# An antibody Fv against an Actinomycetes NAD(P)-binding domain-containing protein

The target was an NAD(P)-binding domain-containing protein from Actinomycetes.

Target sequence (residues cited without a prefix): MRIVVLGSTGPTGRQVLNTALHRGHEVVALARRPDAFSDVAHGSLEIRQADVRVPDTITSACREADAVISALGVRRGAPAGTLSAGAHAVVVAKPPRVAWTGTFGAGASGRRAGLLYDVILRLVLGGGFGDKAIADEVVTGSQGTVFHPVMLTDGPETGKATVVPLDVLDRSWRLMPPKVSRADVAAAMVTEVETPAYAGRAVAVY

Starting Fv (heavy chain H: and light chain L:, each numbered sequentially): VH: QVQLQESGPGLVKPSQTLSLTCSFSGFSLSDKSLEFGWIRQPSGKGLEWLAHIRWNDVTFYNPSLKSRLTISKDTSKNQVSLKITSVTAADTAVYFCARGLRRLRIYDSWGQGTLVTVSS VL: DIQMTQSTSSLSASVGDRVTITCRASQSIHGNLNWYQQKPGKAVKLLIYWASNLQSGVPSRFSGSGSGTDYTLTISSLQQEDFATYFCQQTENRPWTFGQGTKLEIK

Every structure, and every gain, loss or tie in binding, was computed rather than measured.

## CDR-H3 and CDR-L2 around P34 and the L45–Q49 strand

The first mutant, H:R103->Y, was a far weaker binder than the starting design when modelled with the target. In CDR-H3, H:R103 had hydrogen-bonded to the backbone of P34, lain against I47 and paired its own main chain with that of I47. With tyrosine, the Fv could not be placed reliably. A rigid ring probably could not follow the path by which arginine reached the target's loop.

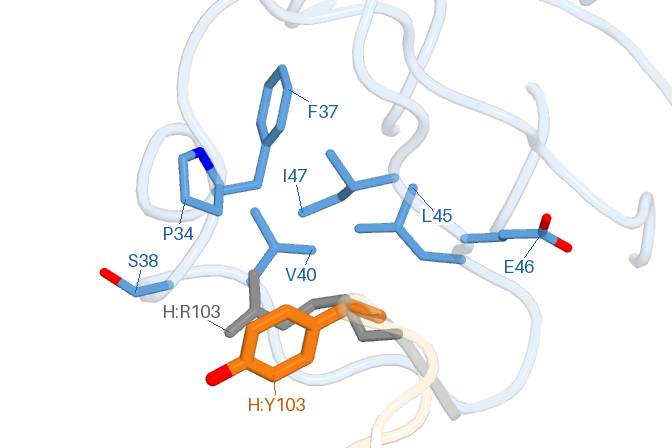
H:R103->Y near P34, F37 and I47, with the old side chain in gray, the new one in orange and target residues in blue. Dashes in these pictures mark polar contacts in a single prediction; the text goes by what most predictions agree on, which may be fewer bonds.

After H:R103->F, the Fv was predicted to bind far more loosely than the start, and no dependable complex emerged. Phenylalanine is hydrophobic enough to lie against I47, but its side chain has no donor for a backbone carbonyl such as that of P34. Nonpolar bulk alone seemed insufficient here.

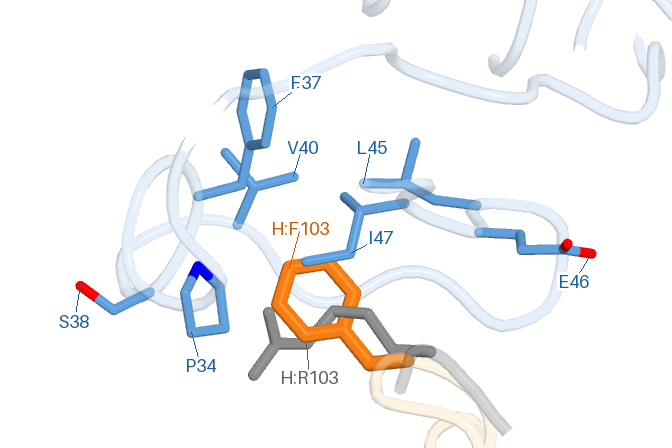
H:R103->F, shown with target residues P34, F37, V40 and I47.

In CDR-L2, L:W50->L made the computed binding far worse. The tryptophan had spread across R33 and P34 in the target's loop and I47, R48 and Q49 in its strand. The leucine mutant gave no trustworthy structure to compare, but a small, branched side chain would presumably cover much less of that surface than a flat indole.

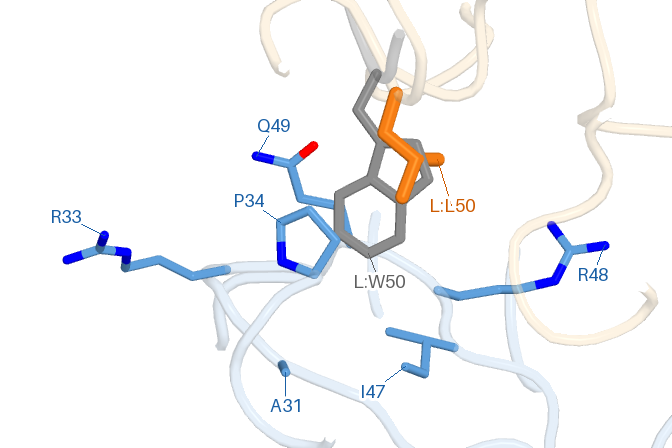
L:W50->L beside R33, P34 and I47–Q49 of the target.

H:R102->N rendered the Fv a stronger predicted binder than the start, and this mutant became the best design so far. The arginine had formed a salt bridge with E26 and hydrogen bonds to the backbone of G43 and L45. Asparagine gave up the salt bridge but kept those bonds, while neighbouring H:R103 gained a main-chain hydrogen bond with the backbone of L45. The compact amide may have let CDR-H3 settle more comfortably along the strand.

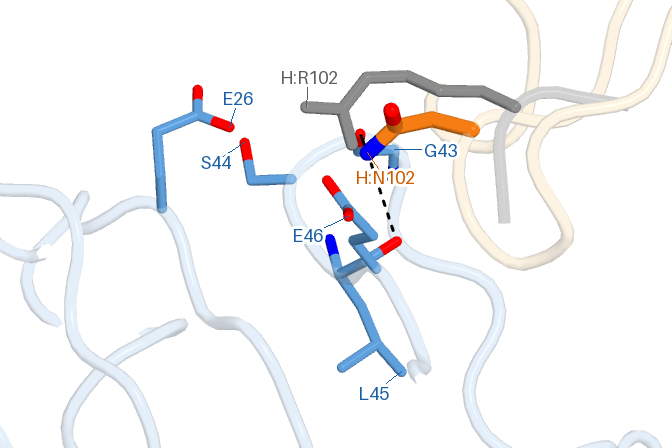
H:R102->N with target residues E26 and G43–E46.

When H:R103->Q was applied to this new background, predicted binding fell steeply. Here the arginine had bonded to the backbone of P34 and A36, and had both packed and paired main chains with L45 and I47. The mutant's placement was uncertain. Glutamine is flexible and can donate hydrogen bonds, so the loss suggested that arginine's reach, its charge or both also mattered.

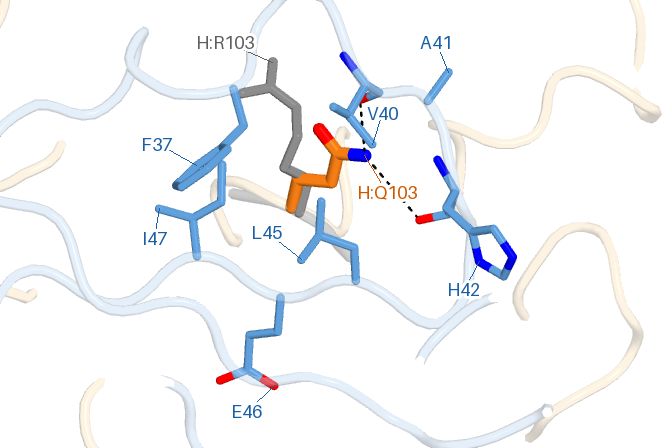
H:R103->Q among target residues F37, V40, L45 and I47.

Incorporating L:W50->Y reduced the modelled affinity. Tyrosine still rested on R48 and Q49 but no longer reached R33, P34 or I47. Nearby, H:R105 picked up packing against R48, while H:R103 lost its bonds to the backbone of P34 and A36. The smaller ring apparently covered only the strand side of the patch, and the full indole may also have helped hold the target's loop against CDR-H3.

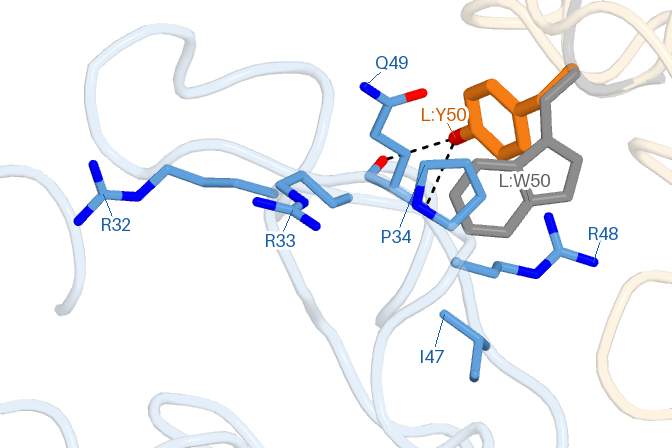
L:W50->Y against R33, P34, R48 and Q49 of the target.

The L:N53->V mutant, modelled in the complex, seemed about as good a binder as the best design so far and was not carried forward. Asparagine and valine both leaned on P34. That simple contact apparently needed no amide and gained little from a more hydrophobic side chain of similar size.

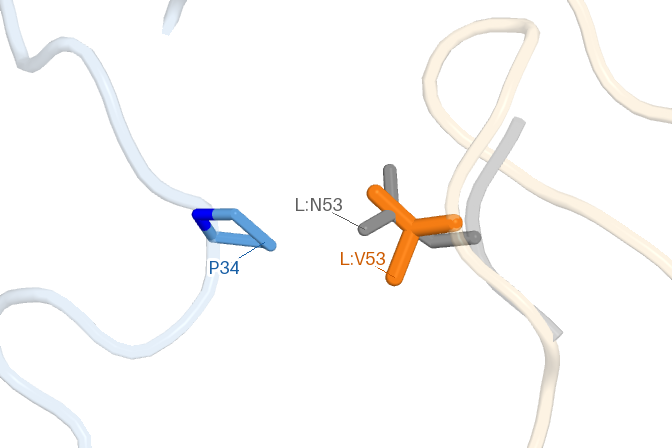
L:N53->V next to target residue P34.

After H:R103->Y, this time with H:N102 alongside, the Fv was expected to bind far more loosely than the best design so far. Again no convincing arrangement replaced the arginine's contacts with P34, A36, L45 and I47. Shortening the neighbouring side chain had evidently not made a ring any more acceptable.

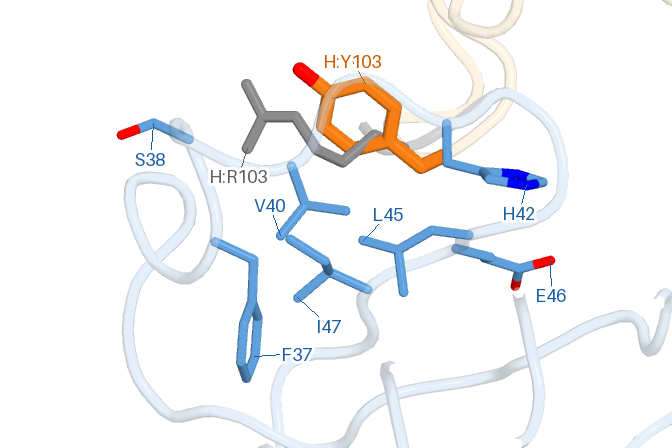
H:R103->Y laid onto the earlier design's pose, with target residues F37, V40, H42 and I47.

L:W50->D made the Fv a far poorer predicted binder, with no well-defined position on the target. An acid might look attractive near R33 and R48, but the tryptophan had engaged those residues by packing. Aspartate offers little surface and is costly to strip of water, which probably suited it badly to a patch containing P34 and I47.

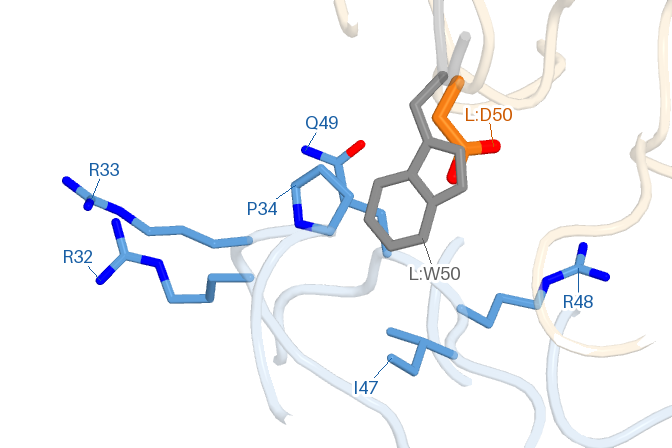
L:W50->D with target residues R32–P34 and I47–Q49.

## CDR-L3 opposite R48

L:E92->L left the Fv far less able to bind in the prediction than the best design so far. The glutamate had made a salt bridge with R48, along with a hydrogen bond from its own backbone. The mutant could not be positioned with any certainty. Leucine retains the backbone but removes the charge, so the likely cost was leaving R48 without its counterion.

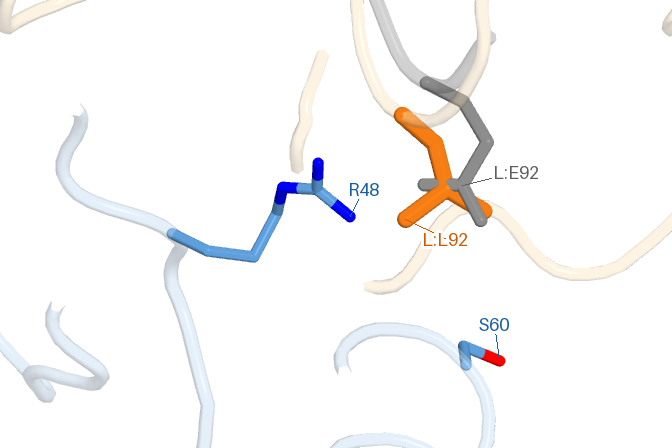
L:E92->L facing target residues R48 and S60.

## The heavy chain at the G43 loop

When H:S33->G was applied in CDR-H1, computed binding went up, and the replacement joined H:N102 in the best design so far. Serine had only grazed H42 and G43, and glycine only grazed G43, so the notable changes lay elsewhere. H:R54 gained a salt bridge with E46, though it also approached the like-charged R2, and H:R103 gained a bond to the backbone of F37 while losing that to P34. Hydrogen bonds from H:K32 to G43 and from H:N102 to L45 also disappeared. Glycine's small size and backbone freedom may have allowed the heavy chain to reseat, although this mixed exchange singled out no cause.

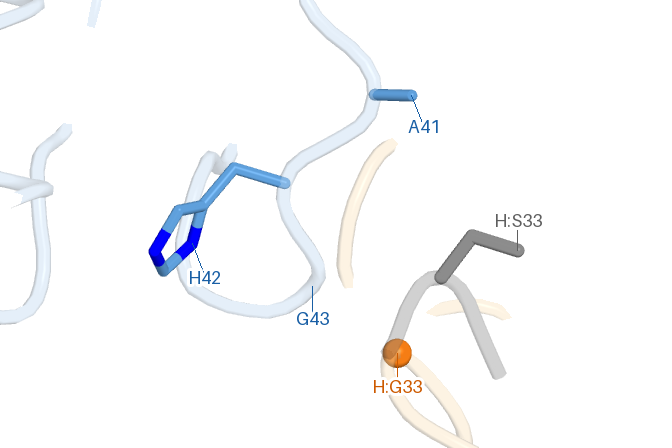
H:S33->G beside A41, H42 and G43 of the target.

Incorporating H:N102->R, which restored the starting residue, lowered the predicted affinity, so asparagine stayed. Arginine kept the bond to the G43 backbone, packed against E26 and S44 and recovered the E26 salt bridge, but it also sat close to R2. H:R105 gained a bond to the I47 backbone, whereas L:N32 lost its hydrogen bond and packing with Q49. Asparagine had now come out ahead in both backgrounds, suggesting that accommodating the long cation cost more than its salt bridge returned.

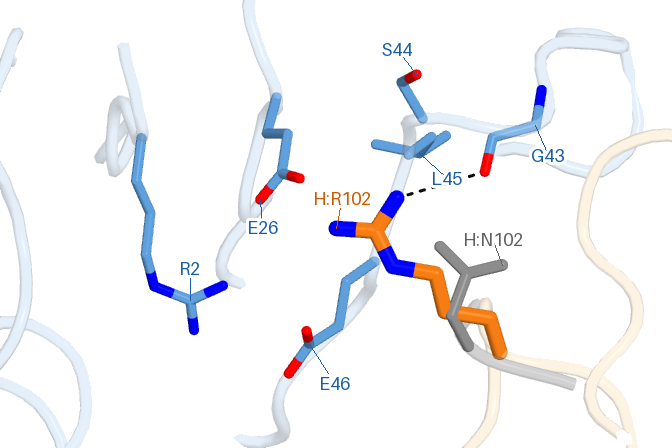
H:N102->R with target residues R2, E26, G43 and S44.

## CDR-L1 on the D56 helix

The L:H30->R mutant appeared in the model to be a far weaker binder. Histidine had hydrogen-bonded to D56 and nestled against D56 and T57. Arginine formed a salt bridge with D56 and both bonded to and packed against T57. These reasonable-looking contacts did not explain so large a drop.

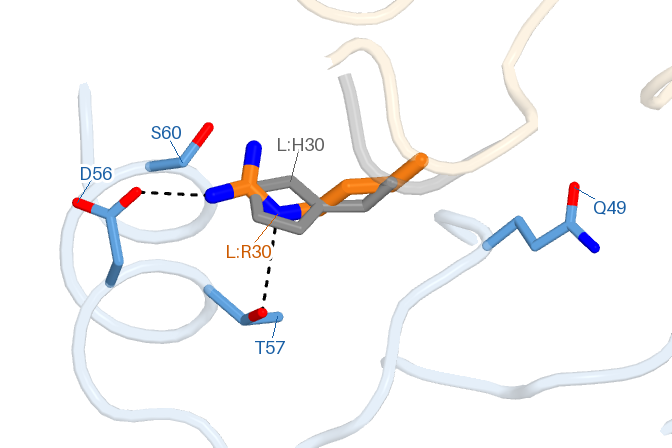
L:H30->R alongside target residues D56, T57 and S60.

## The heavy-chain loops around G43, E26 and I47

After H:K32->P, the Fv was predicted to bind more tightly, and this mutant, retaining H:G33 and H:N102, became the best design so far. Lysine and proline each merely brushed G43, so the contacts did not account for the gain. Proline restricts the backbone and might have steadied CDR-H1 in a suitable shape, but that remained conjecture.

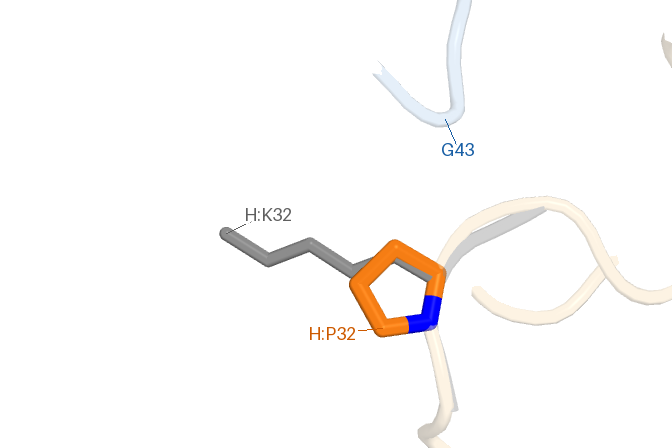
H:K32->P near target residue G43.

In CDR-H2, H:R54->W made the modelled binding worse. Arginine had bridged to E26 and E46 despite the nearby R2, whereas tryptophan simply lay against E26. L:R94 switched its salt bridge from E64 to E46, and H:R103 gained a bond to the H42 backbone. The acidic pair seemed better served by a cation at this position than by an aromatic surface.

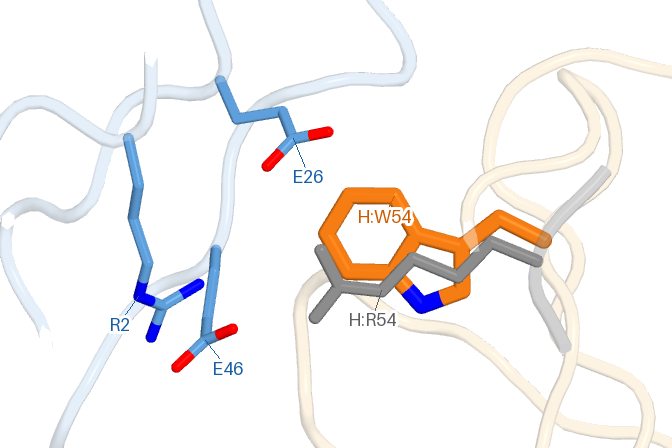
H:R54->W with target residues R2, E26 and E46.

H:R103->W rendered the Fv a far weaker predicted binder than the best design so far. In that design, arginine bonded to the backbone of F37 and V40 while keeping its packing and main-chain pairing with I47. The tryptophan mutant yielded no credible binding mode. Indole carries a donor, but on a bulky, rigid frame that presumably could not reach the loop's carbonyls as guanidinium did.

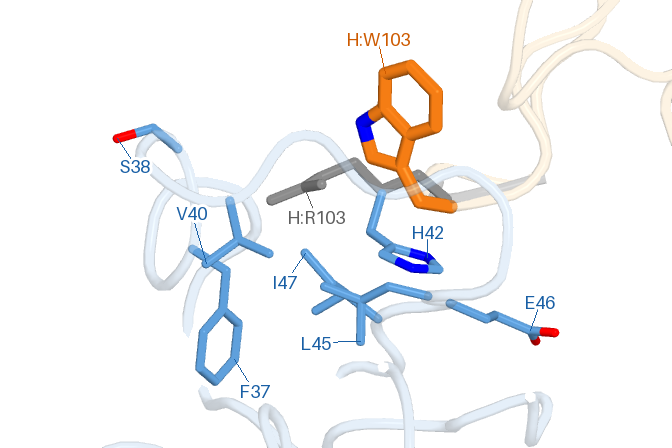
H:R103->W among target residues F37, V40, H42 and I47.

## The interface as a whole

The best design overall carried H:K32->P/H:S33->G/H:R102->N. It was predicted to bind far better than the start, and its interface was modelled with confidence.

Final Fv sequence: VH: QVQLQESGPGLVKPSQTLSLTCSFSGFSLSDPGLEFGWIRQPSGKGLEWLAHIRWNDVTFYNPSLKSRLTISKDTSKNQVSLKITSVTAADTAVYFCARGLNRLRIYDSWGQGTLVTVSS VL: DIQMTQSTSSLSASVGDRVTITCRASQSIHGNLNWYQQKPGKAVKLLIYWASNLQSGVPSRFSGSGSGTDYTLTISSLQQEDFATYFCQQTENRPWTFGQGTKLEIK

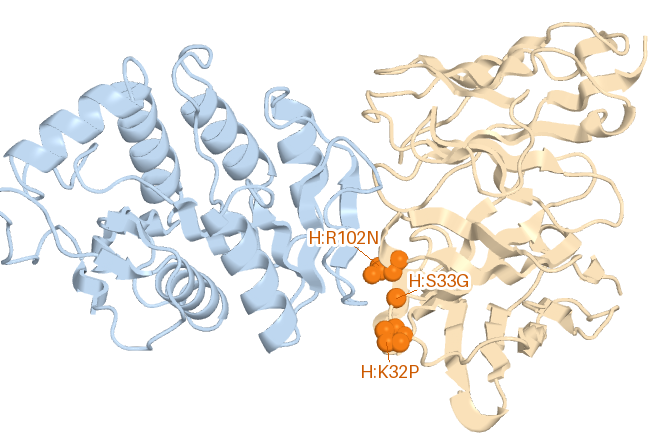
The final complex, with the target in pale blue, the binder in pale orange and the side chains that differ from the start as orange spheres.

The predictions favored a binder that ran CDR-H3 along the L45–Q49 strand while also holding the loop that contains P34. That called for arginine at H:103, long and flexible enough to lie on I47 and donate to the loop's backbone, although its exact partners shifted between designs. Glutamine and every aromatic tried there fared far worse. It also called for tryptophan at L:50 to span loop and strand. Tyrosine was only a partial substitute, and leucine and aspartate were much poorer, whereas nearby L:53 accepted asparagine or valine.

Charge was favored at particular sites: glutamate at L:92 opposite R48, and arginine at H:54 opposite E26 and E46. Hydrophobic replacements at either lowered predicted binding. An available salt bridge was not reason enough for arginine elsewhere, since the models preferred a short amide at H:102 and histidine at L:30.

Beside G43, where CDR-H1 made only glancing contact, the predictions favored proline at H:32 and glycine at H:33, possibly for their effect on loop shape. Overall, they favored keeping the central arginine, tryptophan and charge pairs intact, with compact residues at H:32, H:33 and H:102.